The target is an ATPase from Prochlorothrix hollandica, possibly just one domain of it: MVAGTREPGGKYEEALPLLERSLAIREQELGANDPSTATSLNNLALLYQSMGRYEEALPLFQRAVEIATQTLGPDHPNTQLFKQNLQILRDSLNP

The starting binder is a nanobody, numbered sequentially along its chain: QVQLQESGGGLVQPGGSLRLSCAASGTYFRIGTMGWYRQAPGKERELVASITASGRPKYAESVEGRFTISRDNVKNTLYLQMNSLKPEDTAMYYCRDQILGSWGQGTQVTVSS

In silico complex, binder last:
């Protein structure tokens, strides 16, 4: 028998170490300045945001934008998506 | 806001030892590679040592065998044990978080004969 039913926040708590591990592996194997590392940062930031942990999400979004801008360019669809995600978070912190 | 605070620098004689610490604020410390860099007057900042999240260190050739990098993921603290110090180790030493690209303010190490 499985112990207990998890709350919606429990799903986020289970995903967190998996996304952290994925980020660590990508950073270690590909380096910090790689588009896939930027995607991992953005995904981890989205998870923190879904958990209501906005102060932890903010620097991850900022870093994802920085890396994507440097590696893909400012007009790349991923760079624009990460910028949009960052702006949405900023608006929620300073309505 | 992520902050890195170095400490432990100072003035030592050649052959002496120092232990540098870098206290990290935030939740990201345990995820990424951390590094110690140094910058001597008039020179570019250079990597001294790095350590992955899993604890695998790398060293610049000039310090290998003399310096030991380590990390405490519970206290979110990065260390550099510096033994057999030489005048050429004189520099400002910086902690860096590779995930966020953040730098500390630095701590001065001066080795004078």
């Amino acid at each position: 028998m499985v112990a207990g039913t998890r709350e919606p926040g429990g799903k986020y708590e289970e995903a967190l170490p998996l996304l952290e591990r994925s980020l660590a592996i990508r950073e270690q194997e590909l380096g910090a300045n790689d588009p896939s590392t930027a995607t991992s940062l953005n995904n981890l930031a989205l998870l923190y945001q879904s958990m209501g942990r906005y102060e932890e999400a903010l620097p991850l979004f900022q870093r994802a934008v920085e890396i994507a801008t440097q590696t893909l360019g400012p007009d790349h669809p991923n760079t624009q998506l990460f910028k949009q995600n960052l702006q949405i978070l900023r608006d929620s912190l300073n309505p | 806001q992520v902050q890195l605070q170095e400490s432990g620098g100072g003035l030592v004689q050649p052959g002496g030892s120092l232990r540098l610490s870098c206290a990290a604020s935030g939740t990201y410390f345990r995820i990424g590679t951390m590094g110690w860099y140094r910058q001597a007057p008039g020179k570019e900042r250079e990597l001294v040592a790095s350590i992955t999240a899993s604890g695998r260190p790398k060293y610049a050739e000039s310090v290998e065998g003399r310096f030991t990098i380590s990390r405490d993921n519970v206290k979110n603290t990065l260390y550099l044990q510096m033994n057999s110090l030489k005048p050429e180790d004189t520099a400002m030493y910086y902690c860096r978080d590779q995930i966020l690209g953040s730098w500390g303010q630095g701590t001065q190490v001066t080795v004078s004969s």

Every structure and binding change here is a computer prediction, not a lab measurement.

## Mutant 1

Hypothetically, would I99W + L100I make this binder worse or better? Much worse, by prediction. In the binder's CDR3, Ile99 rests against target Leu23 and Glu27, and Leu100 against target Pro59 and Arg63. The mutant has no reliable binding pose. Tryptophan may be too bulky, though either swap could be responsible. The starting design remains the current lead.

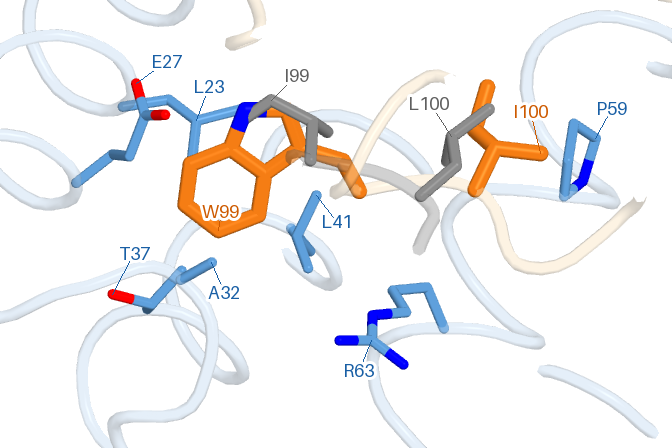
I99W + L100I near target Leu23, Glu27, Pro59 and Arg63, with old side chains gray, new ones orange and target residues blue. In every panel, a dashed line is a polar contact in that particular model; the text goes by what most predictions agree on, which may be fewer bonds.

## Mutant 2

Up, down or flat: where does T27K send predicted binding? Down. The binder's Thr27, in CDR1, touches and hydrogen-bonds to target Glu56. Lysine looks like a natural partner for that acid, yet this mutant cannot be placed confidently, and the contacts do not explain why.

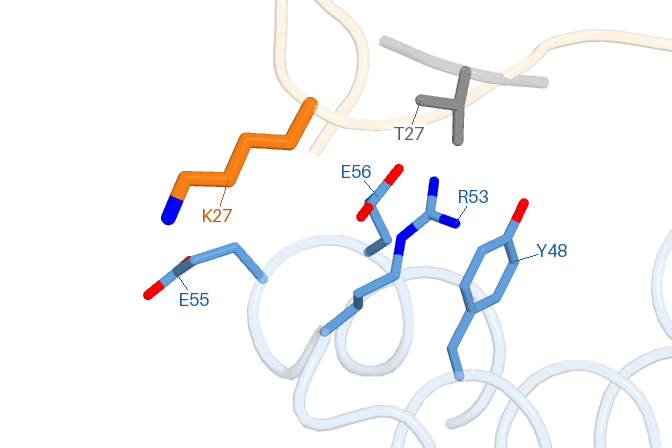
T27K laid onto the earlier pose, near target Glu56 and Tyr48.

## Mutant 3

Suppose Y28S + G32L were introduced. What would happen to binding? It is predicted to weaken sharply. In CDR1, Tyr28 lies against target Glu56, Pro59 and Leu60 and hydrogen-bonds to the Glu56 backbone, while Gly32 only grazes target Glu27. No dependable pose emerges. Serine may cover too little surface, or leucine may crowd the loop.

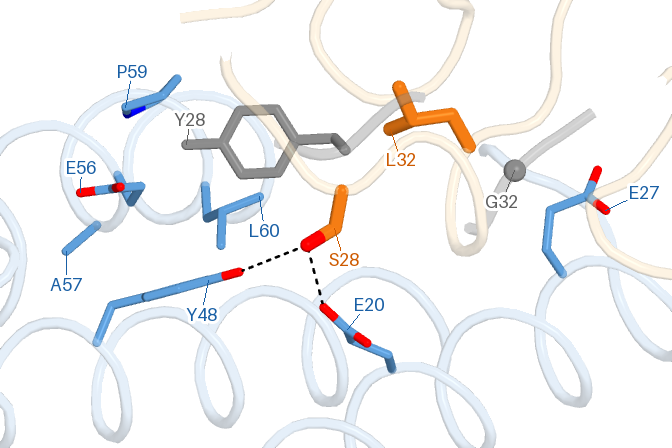
Y28S + G32L near target Glu27, Glu56, Pro59 and Leu60.

## Mutant 4

Is G32N + G101D a stronger binder? No, it is predicted to be far weaker. The binder's Gly32 and CDR3 Gly101 merely brush target Glu27 and Arg63, respectively, yet the pose becomes uncertain without them. Glycine can matter for the tight spaces and backbone bends it permits.

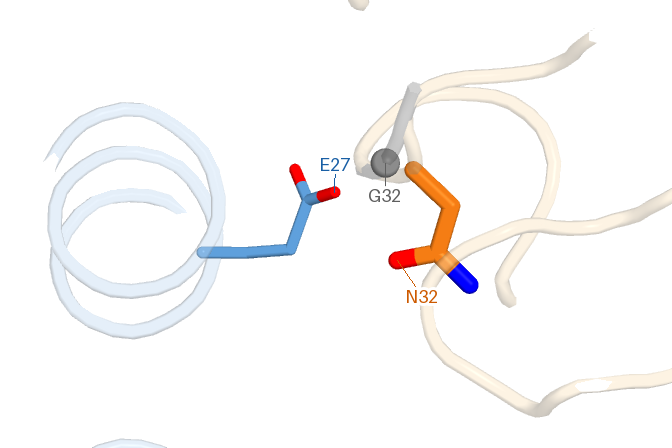
G32N laid onto the earlier pose, beside target Glu27.

## Mutant 5

Would G32A + R56S make the binder worse or better? Much worse in the model, with no trustworthy pose. The binder's Arg56, in CDR2, has no lasting target contact, and alanine adds only a methyl group near target Glu27. Position 32 may have no room to spare, but removing arginine's charge could also matter.

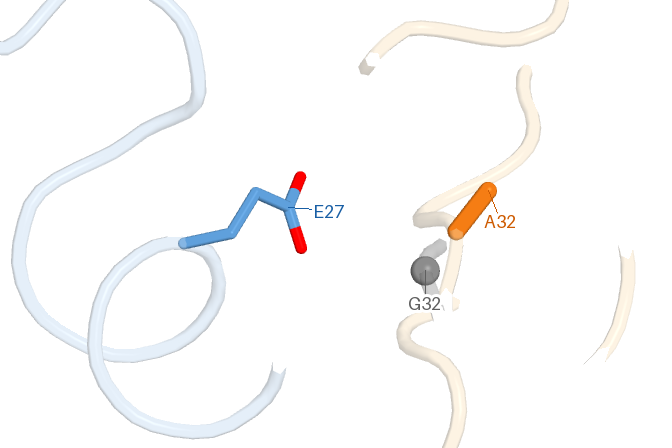
G32A beside target Glu27.

## Mutant 6

Does Y28L move predicted binding up, down or neither? Neither, so the current lead stays. Leucine keeps the contact with target Leu60 but gives up those with Glu56 and Pro59. Elsewhere, binder Thr33 loses its backbone hydrogen bond to target Glu27, and binder Leu100 leaves Pro59. Nonpolar contact with Leu60 seems more important than tyrosine's hydrogen bond.

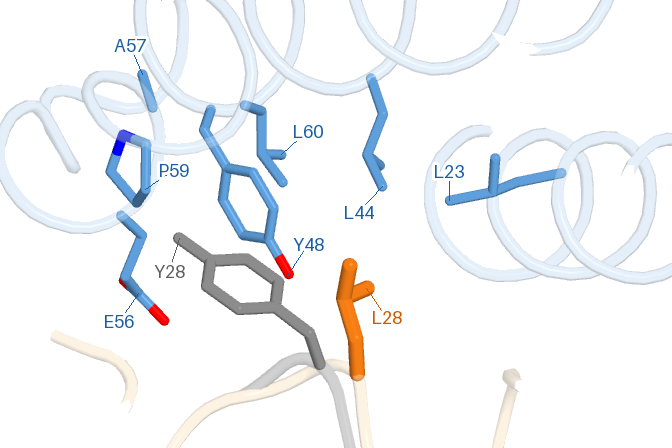
Y28L near target Glu56, Pro59 and Leu60.

## Mutant 7

What would happen to binding with Y28N + G32K? It is expected to fall steeply, and no convincing pose is found. Polar asparagine is probably a poor replacement for the ring against target Leu60. Lysine could in principle pair with target Glu27, but needs far more room than glycine.

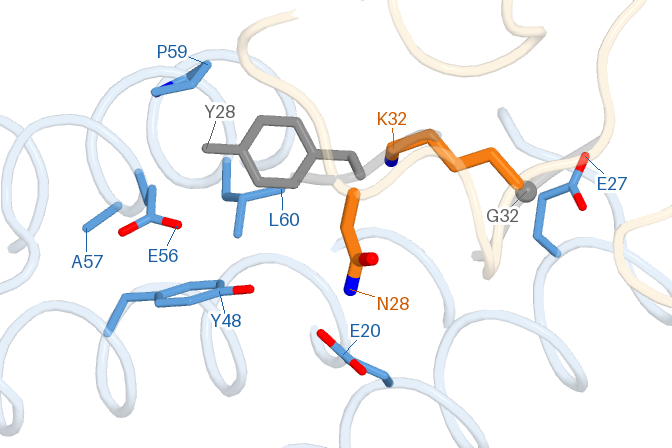
Y28N + G32K laid onto the earlier pose, near target Glu27, Glu56 and Leu60.

## Mutant 8

Does T27S + I99T bind more strongly? No, the prediction is far weaker binding, without a settled pose. Serine retains a hydroxyl that might reach target Glu56, while threonine puts a smaller, more polar group where Ile99 meets target Leu23. Lost nonpolar contact is a plausible cause, though the swaps cannot be separated.

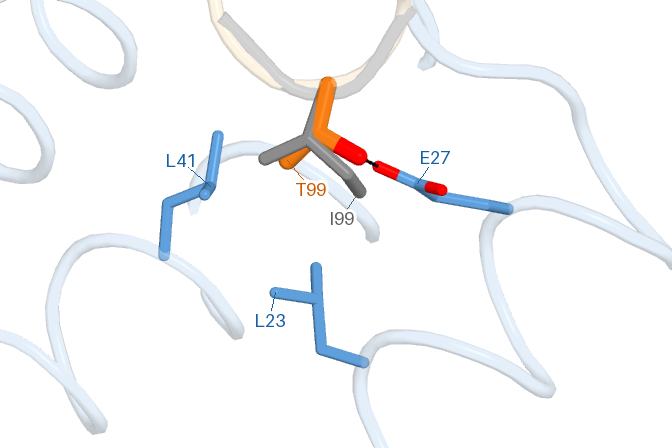
I99T near target Leu23, Glu27 and Leu41.

## Mutant 9

Would Y28F + I99L leave the binder worse or better? Much better, by prediction, and both swaps enter the current lead. Phe28 drops tyrosine's hydrogen bond and Pro59 contact, but keeps target Glu56 and Leu60 and gains Tyr48. Leu99 keeps target Leu23, Glu27 and a backbone hydrogen bond to Arg63, and also reaches Leu41. Binder Leu100 leaves Pro59 and gains its own backbone bond to Arg63. Both new side chains plausibly fit the nonpolar surface better, so they share the credit.

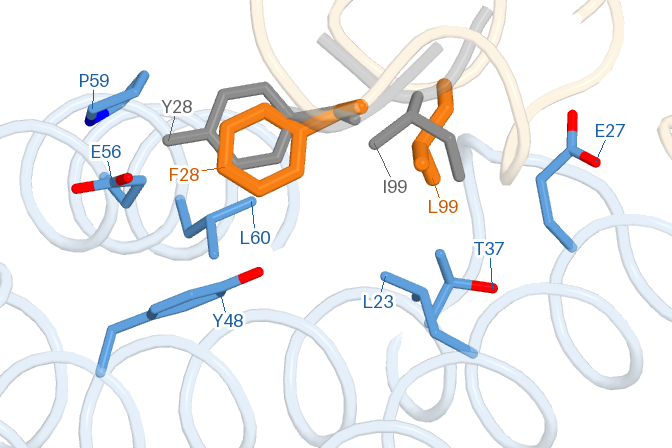
Y28F + I99L near target Leu23, Glu27, Tyr48, Glu56 and Leu60.

## Mutant 10

Up, down or flat: what does G32H + L99K do to computed binding? Down, a long way, with no reliable pose. Lysine brings a charge to where binder Leu99 meets target Leu23 and Leu41, which is probably costly. Histidine also adds a ring where glycine only skims target Glu27.

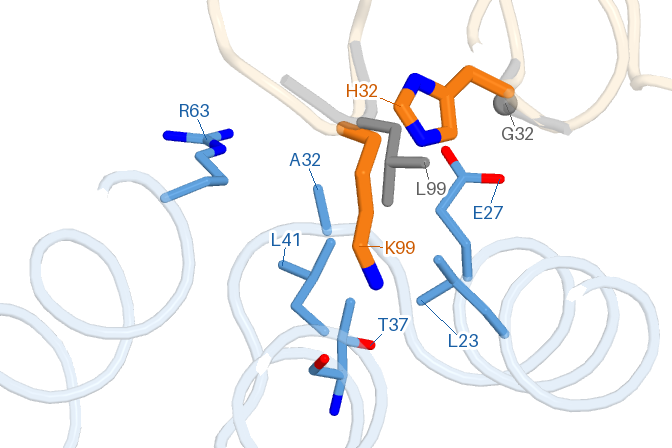
G32H + L99K laid onto the earlier pose, near target Leu23, Glu27 and Leu41.

## Mutant 11

Suppose T27K + I31L were introduced. How would binding respond? It is predicted to improve, and the current lead takes both swaps. Thr27 by now hardly touches target Glu56, whereas Lys27 lies against it and forms a salt bridge. In CDR1, Leu31 keeps isoleucine's contact with target Glu20 but loses Leu23 and Ala24. T27K alone hurt the starting design's prediction, so its value seems to depend on the surrounding residues.

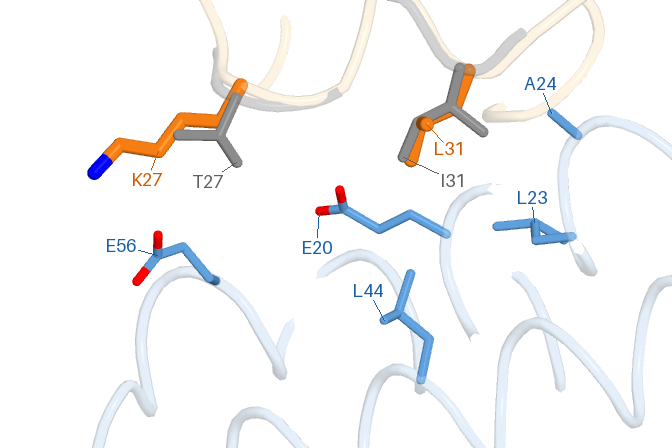
T27K + I31L near target Glu20, Leu23, Ala24 and Glu56.

## Mutant 12

Is F28I a stronger binder? No, it is modelled as weaker. Isoleucine keeps target Glu56 and Leu60 but trades Tyr48 for Pro59. Binder Leu31 gains target Leu44, while Lys27 loses its salt bridge. The flat ring may both reach Tyr48 and help position the neighbouring lysine.

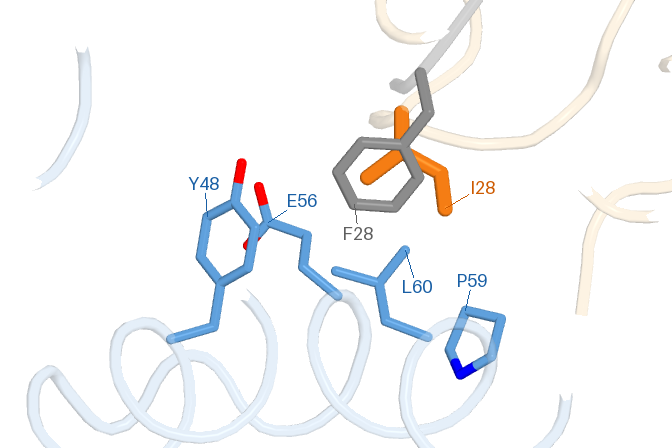
F28I near target Tyr48, Glu56, Pro59 and Leu60.

## Mutant 13

Would L31I + Q98K make binding worse or better? Much worse, the model predicts. Ile31 regains target Leu23 and Ala24. In CDR3, Gln98 has a backbone hydrogen bond to target Arg63, but Lys98 only brushes Arg63, Glu27 and Ala32. The lost bond or a positive charge near arginine may be responsible, though the swap at 31 could contribute.

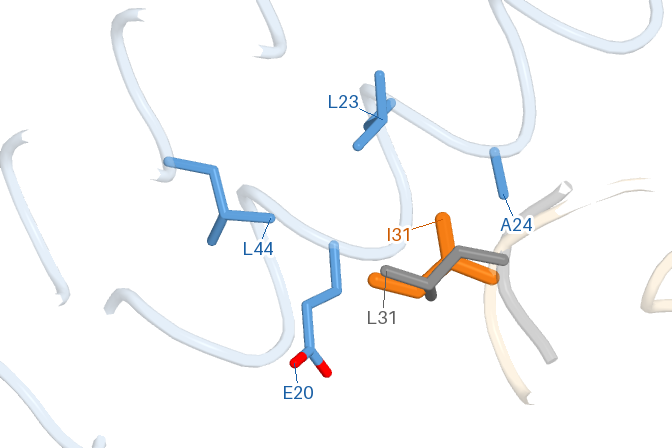
L31I near target Glu20, Leu23 and Ala24.

## Mutant 14

Does K27P + L31K push predicted binding up or down, or leave it flat? Far down, and the pose is uncertain. Proline cannot form the salt bridge to target Glu56 and constrains the backbone. Lys31 might pair with target Glu20, but also brings a charge close to Leu23.

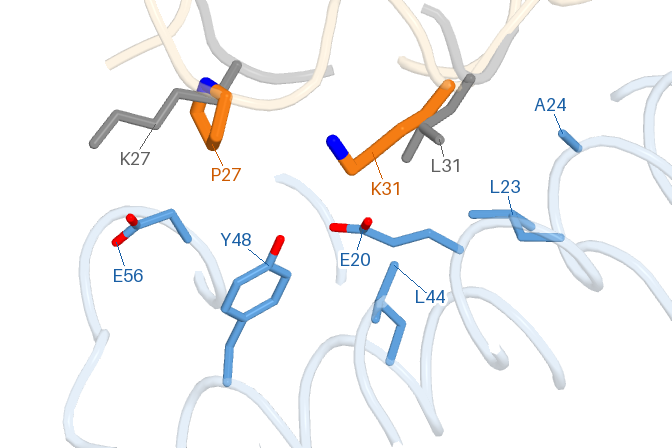
K27P + L31K near target Glu20, Leu23 and Glu56.

## Mutant 15

What would S54T + L100D do to binding? It is expected to weaken greatly, with no credible pose. The binder's Ser54, in CDR2, hydrogen-bonds to target Gln28, and an added methyl could disturb that. Aspartate might attract target Arg63, but gives up the nonpolar surface that Leu100 presses against it.

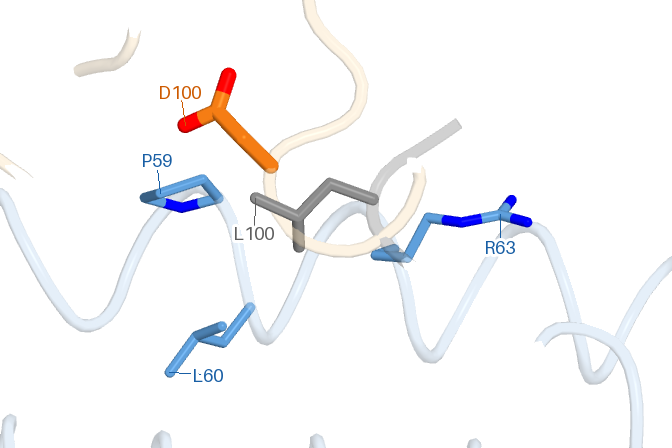
L100D near target Pro59, Leu60 and Arg63.

## Mutant 16

Does K27G bind more strongly? No, it is predicted to bind more weakly. Lys27's packing and salt bridge with target Glu56 vanish, and glycine makes no steady contact. This single swap suggests that lysine contributes in the current lead, although glycine may also loosen the loop.

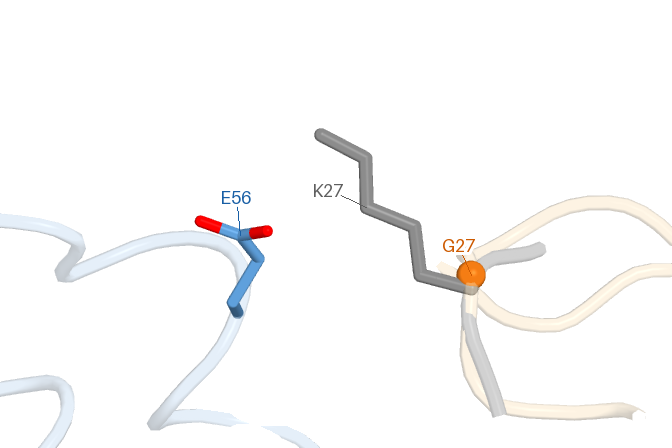
K27G beside target Glu56.

## Mutant 17

Would L31Y make the binder worse or better? Much worse, as computed. The binder adopts a different pose: where Leu31 touches target Glu20, Tyr31 instead hydrogen-bonds to Glu27 and meets Leu41, Pro59, Leu60 and Arg63. The ring probably does not fit the original site, and its new contacts do not compensate.

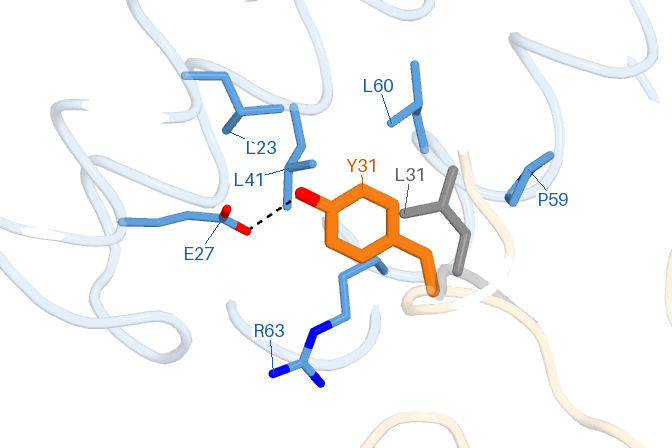
L31Y with the old binder laid onto the new pose, near target Glu27, Leu41, Pro59, Leu60 and Arg63.

## Mutant 18

Up, down or flat: how does L100F affect predicted binding? Up, and the swap joins the current lead. Phenylalanine keeps leucine's contact with target Arg63 and extends to Leu60. Binder Arg96 no longer sits close to the like-charged Arg63, although binder Gln98 loses its backbone bond there. Broader packing and reduced repulsion plausibly outweigh that loss.

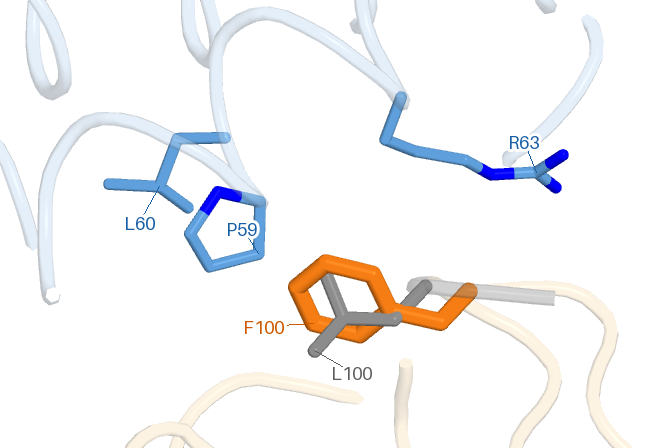
L100F near target Pro59, Leu60 and Arg63.

## Mutant 19

Suppose L31N + F100K were introduced. What would become of binding? It is predicted to drop sharply, with no dependable pose. Asparagine makes the contact with target Glu20 polar, and lysine replaces the ring on target Leu60 with a charge that Arg63 may repel. Either could do the damage.

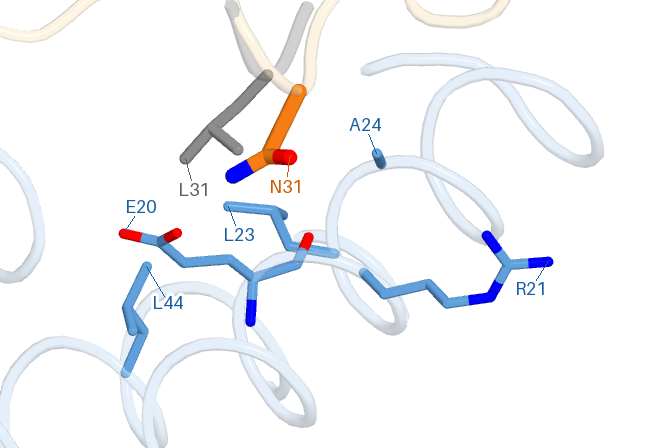
L31N laid onto the earlier pose, near target Glu20, Leu23 and Ala24.

## What this target wants

The best design is mutant 18, carrying T27K + Y28F + I31L + I99L + L100F. It has a confidently modelled interface and is predicted to bind far better than the start.

Its sequence is: QVQLQESGGGLVQPGGSLRLSCAASGKFFRLGTMGWYRQAPGKERELVASITASGRPKYAESVEGRFTISRDNVKNTLYLQMNSLKPEDTAMYYCRDQLFGSWGQGTQVTVSS

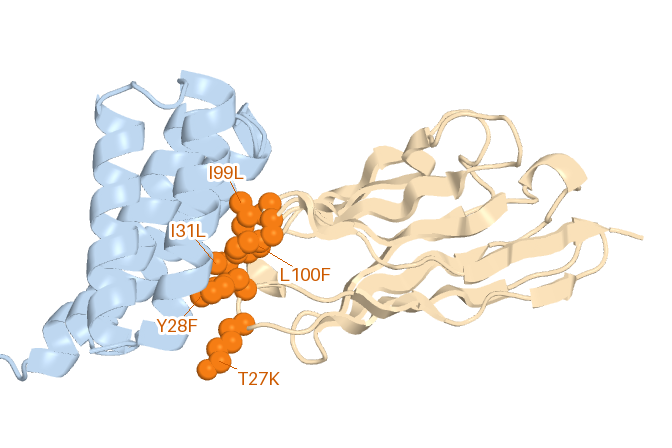
The final complex, with the target pale blue, the binder pale orange and side chains that differ from the start as orange spheres.

The predictions favor nonpolar side chains from CDR1 and CDR3 against the target's helices. At binder position 28, they favor phenylalanine against target Tyr48 and Leu60; at 99, leucine reaching Leu23 and Leu41; and at 100, phenylalanine spanning Leu60 and Arg63. Position 31 suits a medium aliphatic residue such as leucine, beside target Glu20.

Polar contacts complete the modelled interface. Binder Arg30 pairs with target Glu20, and Lys27 with Glu56, though that lysine is favored only with the other swaps around it. Binder Thr33 hydrogen-bonds to target Glu27, Leu99's backbone bonds to Arg63, and Thr52 rests on Gln28.

The predictions argue against tyrosine at 31 and isoleucine in place of Phe28. They also discourage replacing Gly32, adding lysine at 98, and putting small polar or charged residues at 28, 31, 99 or 100, although those warnings come only from paired swaps.